# Fitting a helical minibinder to an SRPBCC domain

A tryptophan on a β-strand offers its broad aromatic ring to a site otherwise crowded with acidic side chains. It belongs to our target, an SRPBCC domain-containing protein from Bacteroidota, which we pair with a 78-residue minibinder. Every structure here is predicted, and every verdict on binding is computed from those structures rather than measured.

Target sequence: MKEKFVIQVLLKTSAKVLESKISTPAGLGEWFCEDVNEREGHYFFKWDNHEEKAALLAHKPFQFIRFKWSEDEENNLDTFFEIATEKDALTSNITLVITDFSYPEDKDNSVMMWEQQIVKLRRLIGS

Starting binder: ESFLDRARRLFEALGREDPDRPPAMYERLRELYEALRDASDDERADLAARLRDLANFLFRMFGSSFVDRLLEIFEEDR

Predicted complex (target, then binder):
Amino acid sequence: MKEKFVIQVLLKTSAKVLESKISTPAGLGEWFCEDVNEREGHYFFKWDNHEEKAALLAHKPFQFIRFKWSEDEENNLDTFFEIATEKDALTSNITLVITDFSYPEDKDNSVMMWEQQIVKLRRLIGS
Amino acid sequence: ESFLDRARRLFEALGREDPDRPPAMYERLRELYEALRDASDDERADLAARLRDLANFLFRMFGSSFVDRLLEIFEEDR
């Protein structure tokens, strides 16, 4: 029902700085949304007065962090969203690889949202 | 004049060139809302999931004040 899509962007940053921004509640609250709290393997992402809960599915430091929106779990949708990093051995640049799912009719909206979040991430890390 | 027409005019008044507020998304919200209202029991869960997903996107992009403005328009039309 929902379909997978991938976004790749090149970042000029250290792996350590990027890891701190993508894999911690405090870091995610600086670019992905406005505030994040974590409790017992669940992340609570906040925008203004709006909150969305996700379960942490897996985290491999310097490789990826993967989540499942609780609403998708409740609706029996086979989805996740993942923020992954790949370091280029030749250039020392890092490719940010986003994997997410959306209904086909909403994909452009989802991509636009990620691109705006990535703009904030670039500003945060100076890239 | 429908709720969606009034909401579209509100979007246009607040920032029609804002790429985060496309008119097509508003029309899709209306279509899902109306489809859910008319849905059979078999269709209801899928349509509700789609509507909630789009509403969550709108909350993330435009903030809760957008929803409050839409509800004000709904109440004025009723």

The binder's third helix supplies most of the starting contacts, reaching from the target's Tyr103 to that tryptophan, Trp47. All edits are in the binder. Each mutant is built from and compared with the reference, the best design so far, and its edits carry forward only if it becomes the new reference.

## Where helices 2 and 3 meet the target

What does p.Met25Ala/p.Ala49Ser/p.Leu54Arg/p.Phe57Ile do to the starting design?

Result: Predicted binding is weaker. On helix 3, Ser49 gains a hydrogen bond to target Tyr103, Arg54 gains a salt bridge to target Asp106, and Ile57 keeps the phenylalanine's contact with target Asn109. Binder Arg28 stops resting against target Glu105, but the contacts, mostly gains, do not readily explain the decline.

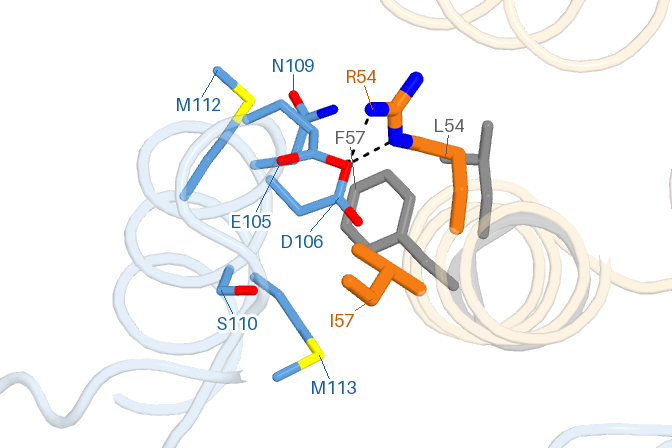
The edits p.Phe57Ile/p.Leu54Arg, with old side chains in gray, new ones in orange and target residues, including Asp106 and Asn109, in blue. These views use one predicted model apiece and draw its polar contacts as dashes; the description keeps to bonds found in a majority of the models.

How does p.Asp20Ile/p.Pro22Leu/p.Arg50Trp/p.Phe57Ser fare?

Result: Predicted binding is far weaker, and the binder cannot be placed reliably. Tryptophan cannot reproduce Arg50's salt bridge to target Glu105, and serine lacks the surface that Phe57 presents to target Asn109. Either loss could matter, as could the two loop edits away from the interface.

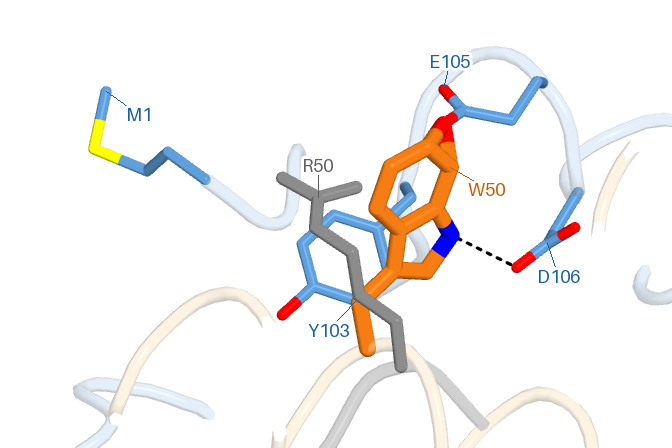
The edit p.Arg50Trp beside target Tyr103, Glu105 and Asp106.

What happens with p.Met25Gln/p.Phe59Ile?

Result: Stronger predicted binding makes this mutant the reference. On helix 2, Met25 only grazes target Asn109, whereas glutamine's amide forms a hydrogen bond with it. Ile59 sits against target His50 as the phenylalanine does, and binder Phe57 now also reaches target Met113. The hydrogen bond plausibly helps, though neither edit is tested alone.

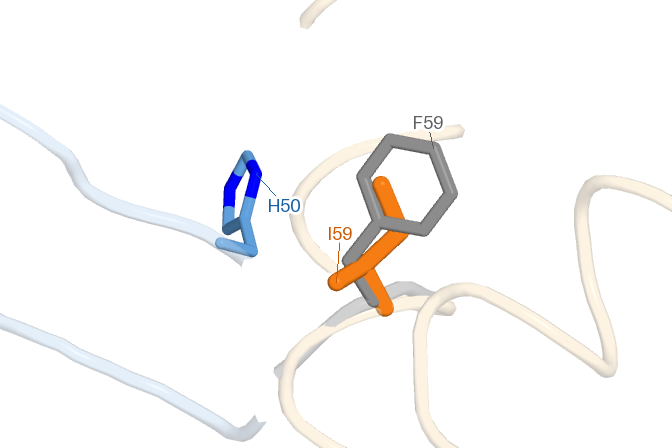
The edit p.Phe59Ile next to target His50.

## Along the acidic rim

Where does p.Arg28Val/p.Arg52Lys/p.Asn56Thr/p.Ser64Leu take the design?

Result: It has much weaker predicted binding and no dependable placement. Valine cannot keep Arg28's salt bridge from helix 2 to target Asp106, and leucine removes the loop hydroxyl that bonds to target Asp48. The other two edits alter residues touching target Glu71, so several polar contacts are at stake together.

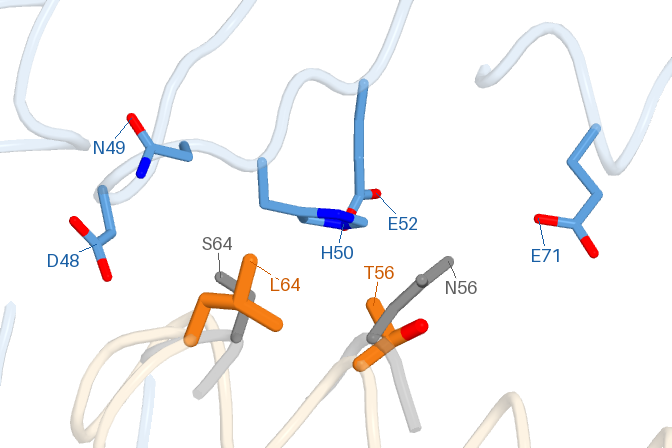
The edits p.Asn56Thr/p.Ser64Leu with target Asp48, Glu52 and Glu71.

What about p.Arg28Glu/p.Arg52Ala/p.Phe57Leu/p.Ile59Trp?

Result: Again, predicted binding is far weaker. Glu28 hydrogen-bonds to target Asn109 but puts a negative charge beside target Asp106, replacing a salt bridge with likely repulsion. Ala52 scarcely reaches target Glu71. Leu57 and Trp59 keep their positions' packing partners, which casts suspicion on the loss of the arginines.

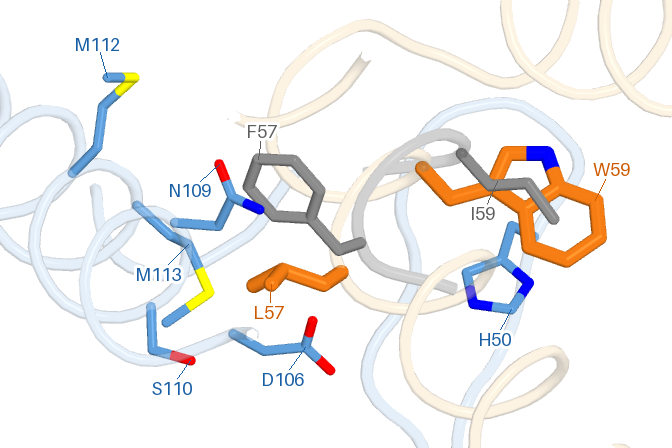
The edits p.Phe57Leu/p.Ile59Trp with target His50, Asn109 and Met113.

How does the interface respond to p.Asp53Ser/p.Asp68Glu?

Result: Predicted binding is about the same, so the reference stays. Asp53, midway along helix 3, pairs with target Lys2 but also lies near the target's Asp72 and Asp106. Serine gives up both attraction and repulsion, which may cancel, and still touches target Tyr103. Position 68, on helix 4, makes no lasting contact either way.

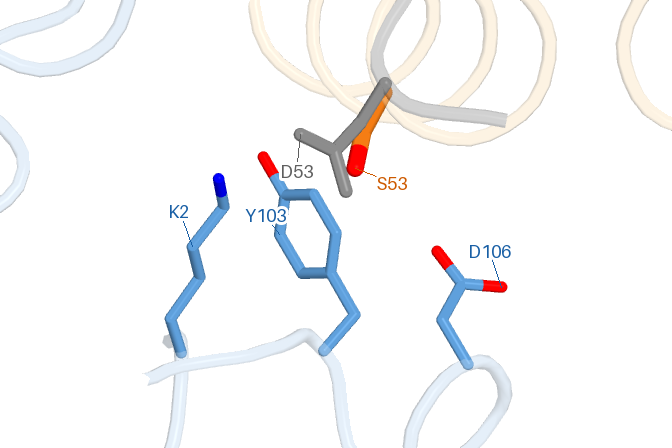
The edit p.Asp53Ser among target Lys2, Tyr103 and Asp106.

## From target Tyr103 to Trp47

What comes of p.Asp53Leu/p.Arg60Lys?

Result: This pair leaves predicted binding much weaker. Lys60 retains the arginine's contacts with target Trp47, Met113 and Glu52. Leu53, however, loses steady contact, while binder Arg50 stops packing against target Tyr103 and binder Arg52 against target Glu71. Leucine may fit poorly in these charged surroundings, though the lysine could share responsibility.

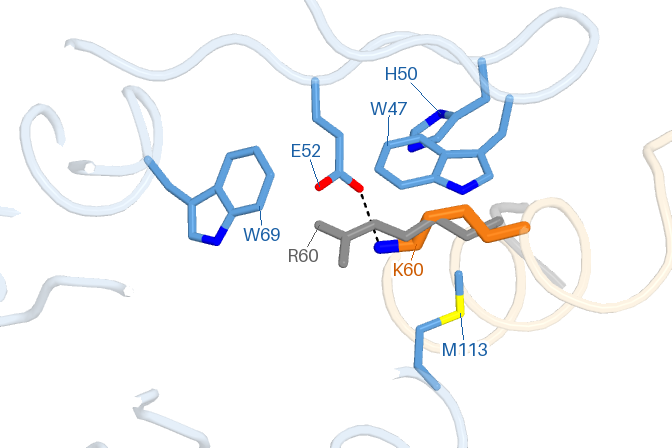
The edit p.Arg60Lys with target Trp47, His50, Glu52 and Met113.

What is the effect of p.Arg28His/p.Asp53Phe?

Result: Binding is predicted to be far weaker, with the complex left uncertain. Histidine is shorter than arginine and mostly neutral, making it an unlikely salt-bridge partner for target Asp106. Phenylalanine gives up the pairing with target Lys2 and may crowd a polar spot.

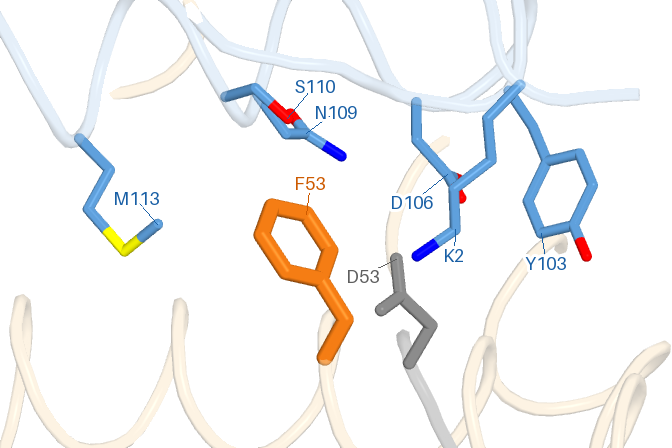
The edit p.Asp53Phe near target Lys2, Tyr103 and Asp106.

How does p.Ile59Thr/p.Arg60Trp compare?

Result: Its predicted binding is much weaker, and no trustworthy arrangement emerges. Arg60 can lie against target Trp47 and Met113 while offering a charge to target Glu52, a combination that rigid, neutral tryptophan cannot copy. Threonine also offers target His50 less nonpolar surface, so both edits may contribute.

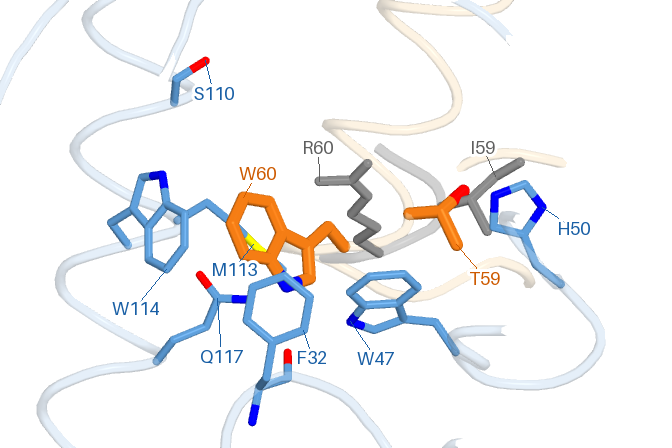
The edits p.Arg60Trp/p.Ile59Thr, overlaid on the reference pose, with target Trp47, His50 and Met113.

What follows from p.Arg52Trp/p.Asn56Val/p.Phe57His/p.Arg60Asn?

Result: Predicted binding becomes far weaker. Helix 3 loses two arginines facing the target's Glu71 and Glu52, and the ring beside target Met113 becomes more polar. The modelled complex is too uncertain to show new contacts, and no single edit can be blamed.

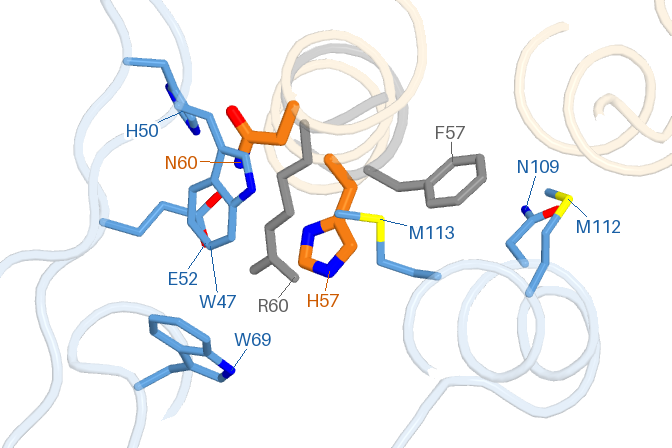
The edits p.Arg60Asn/p.Phe57His, overlaid on the reference pose, with target Trp47, Glu52 and Met113.

## The two ends of helix 3

What does p.Ser40Asp/p.Asp46Glu/p.Ala49Glu/p.Asn56Ile bring?

Result: It brings much weaker predicted binding and an unresolved placement. Glutamate replaces the small alanine touching target Asn75, and isoleucine cannot supply Asn56's hydrogen bond to target Glu71. Positions 40 and 46 have no steady contacts in the reference, but extra negative charge probably suits this acidic target poorly.

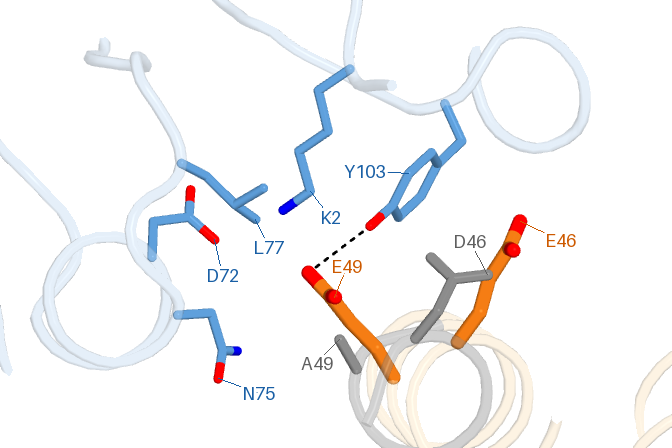
The edits p.Ala49Glu/p.Asp46Glu near target Asp72, Asn75 and Tyr103.

How does p.Ala49Gly/p.Ile59Val turn out?

Result: Predicted binding is weaker. Without alanine's methyl group, position 49 only brushes target Asn75, and glycine may also loosen the helix. The smaller Val59 still meets target His50, while binder Asp53 acquires another like-charged neighbour in target Glu71.

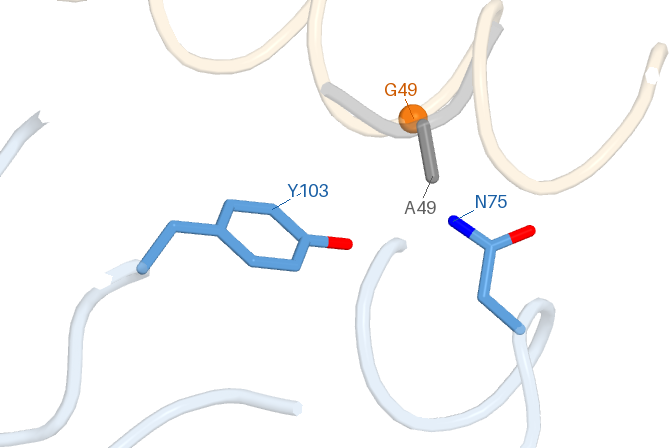
The edit p.Ala49Gly beside target Asn75 and Tyr103.

And p.Ala49Pro/p.Ser65Arg?

Result: Predicted binding is essentially unchanged, and the reference stands. Proline preserves the contact with target Asn75, while Arg65 on helix 4, like the serine, hardly touches target Asp48. Binder Asp53 approaches target Glu71 here too, so that repulsion alone seems unlikely to explain the previous mutant's decline.

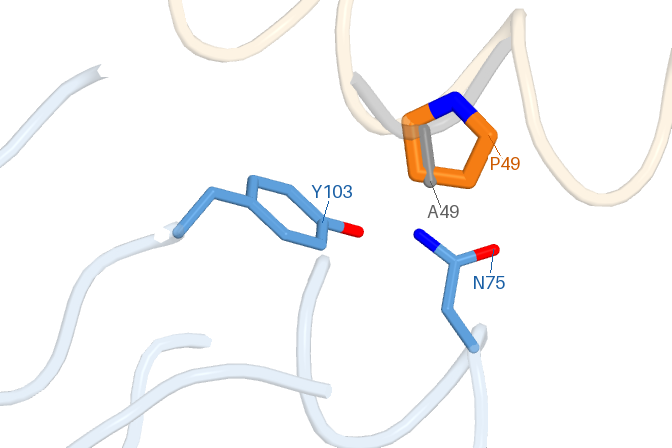
The edit p.Ala49Pro beside target Asn75 and Tyr103.

What happens under p.Arg50Met/p.Phe57Ile/p.Arg60Glu/p.Ser64Thr?

Result: Far weaker binding is predicted, without a reliable docking position. The edits remove the arginines that pair with target Glu105 and Glu52, and Glu60 would probably repel the latter. The changes facing target Met113 and Asp48, at binder positions 57 and 64, cannot be judged separately.

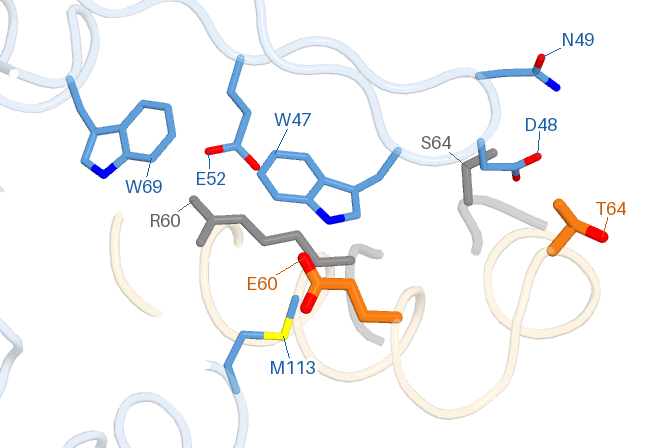
The edits p.Arg60Glu/p.Ser64Thr, overlaid on the reference pose, with target Trp47, Asp48 and Glu52.

## Helices 3 and 4 and the target's methionine patch

Where does p.Asn56Val/p.Val67Ala/p.Asp68Glu/p.Ile73Ala lead?

Result: Predicted binding is stronger, and this mutant becomes the reference. Val56 stays against target Glu52 but drops the hydrogen bond to target Glu71. Binder Arg52 takes over the Glu52 salt bridge from Arg60, which now hydrogen-bonds to target Gln117, and binder Met61 gains contact with target Met112. On helix 4, neither alanine has a steady partner, and Glu68 sits near the like-charged target Asp48. The benefit may lie in the rearranged neighbours, but it belongs to the four edits together.

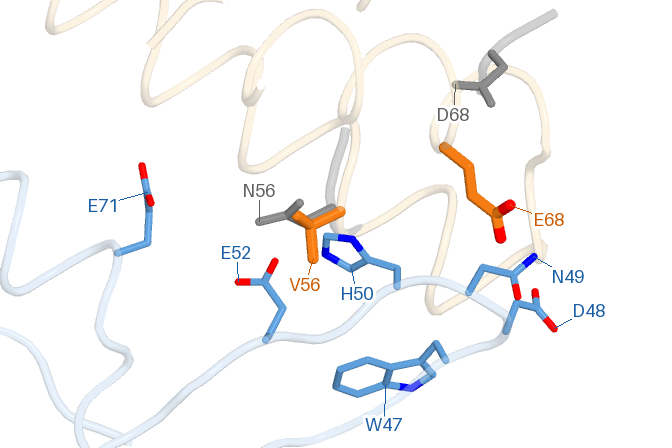
The edits p.Asn56Val/p.Asp68Glu with target Asp48, Glu52 and Glu71.

How does p.Asp53Ala/p.Leu54Ser/p.Phe57Leu/p.Met61Ile perform?

Result: Predicted binding holds roughly level, so these edits are left behind. Ala53 keeps contact with target Tyr103 while shedding both a salt bridge and a repulsion, and Ser54 remains peripheral. Leu57 and Ile61 both touch target Met113, and the backbone of Ile61 hydrogen-bonds to target Gln116. This patch appears to accept more than one hydrophobic combination.

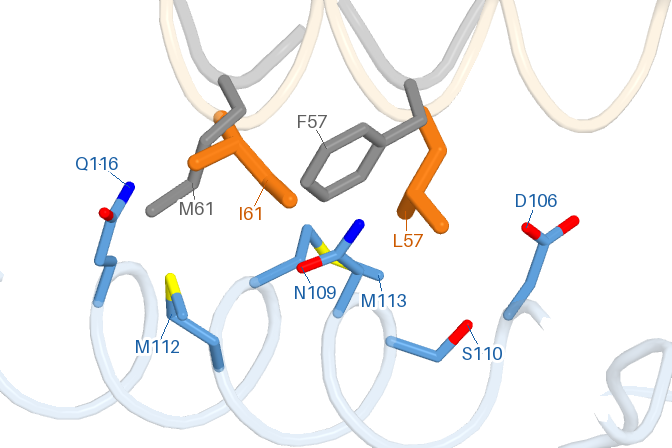
The edits p.Met61Ile/p.Phe57Leu with target Asn109, Met113 and Gln116.

What does p.Asp46Ile/p.Asp53Trp/p.Val56Pro/p.Met61Trp do?

Result: It makes predicted binding much weaker and leaves the binder's position in doubt. The tryptophans may be too large for the spaces beside target Tyr103 and Met113. Proline, although tolerated at 49, could distort helix 3 at position 56, amid its main contacts.

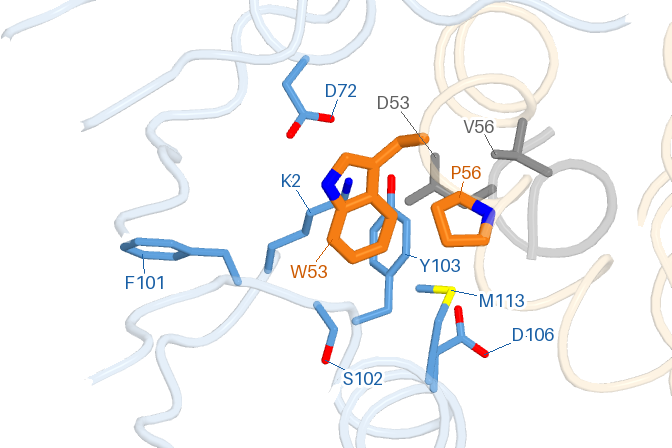
The edits p.Asp53Trp/p.Val56Pro, overlaid on the reference pose, with target Lys2, Tyr103 and Met113.

What about p.Asp46Ala/p.Asp53Ser/p.Ile59Arg/p.Met61Phe?

Result: Predicted binding is far weaker, with no convincing complex. Ser53 is tolerated in an earlier mutant and Asp46 only skims target Tyr103. The likelier causes are the charged Arg59 replacing isoleucine against target His50, or the rigid Phe61 replacing methionine against target Met112 and Met113.

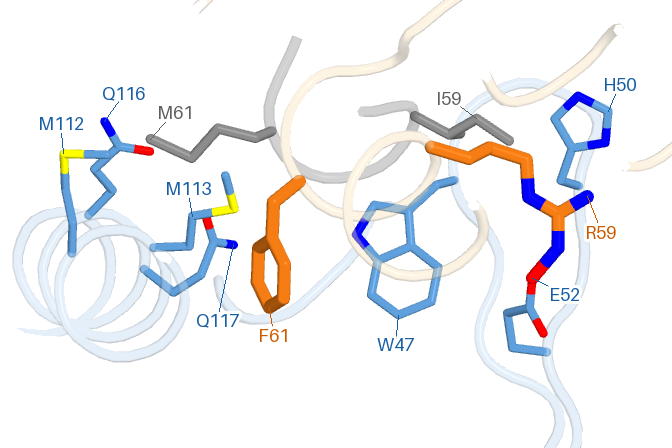
The edits p.Met61Phe/p.Ile59Arg with target His50, Met112, Met113 and Gln116.

## The whole interface

The best design carries p.Met25Gln/p.Asn56Val/p.Phe59Ile/p.Val67Ala/p.Asp68Glu/p.Ile73Ala. Its predicted binding is far stronger than the starting binder's, and its interface is modelled with confidence.

Final binder: ESFLDRARRLFEALGREDPDRPPAQYERLRELYEALRDASDDERADLAARLRDLAVFLIRMFGSSFAERLLEAFEEDR

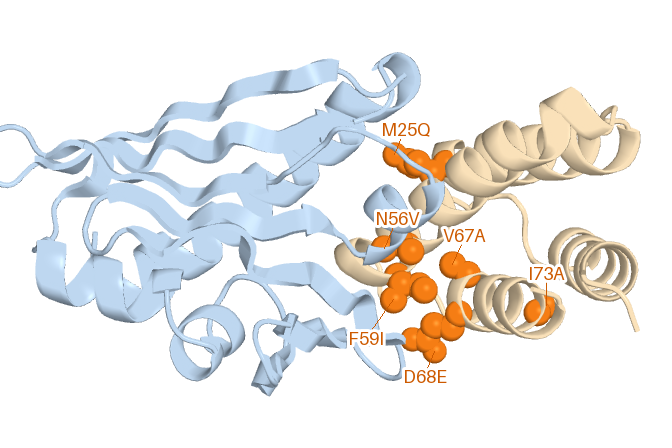
The final complex, with the target pale blue, the binder pale orange and side chains that differ from the start as orange spheres.

The predictions favor a binder that meets this target's acids with arginines: Arg28 and Arg50 at target Glu105, Arg52 at target Glu52 and Glu71, and Arg78 at target Glu71 and Glu74. Binder Arg60 lies against target Trp47 and Met113 and bonds to target Gln117. Every mutant replacing the arginine at 28, 50, 52 or 60 has far weaker predicted binding, though always alongside other edits.

Between those charges, the predictions favor moderately sized hydrophobic side chains: Val56 against target Glu52, Ile59 against target His50, and Phe57 with Met61, or Leu57 with Ile61, over target Met113. They also favor an amide at binder position 25 for target Asn109, alanine or proline at 49 for target Asn75, and a small residue at 53 beside target Tyr103. They disfavor combinations that strip out the arginines or turn them into acids, put large hydrophobic side chains at 53, or bring aromatic rings to 61.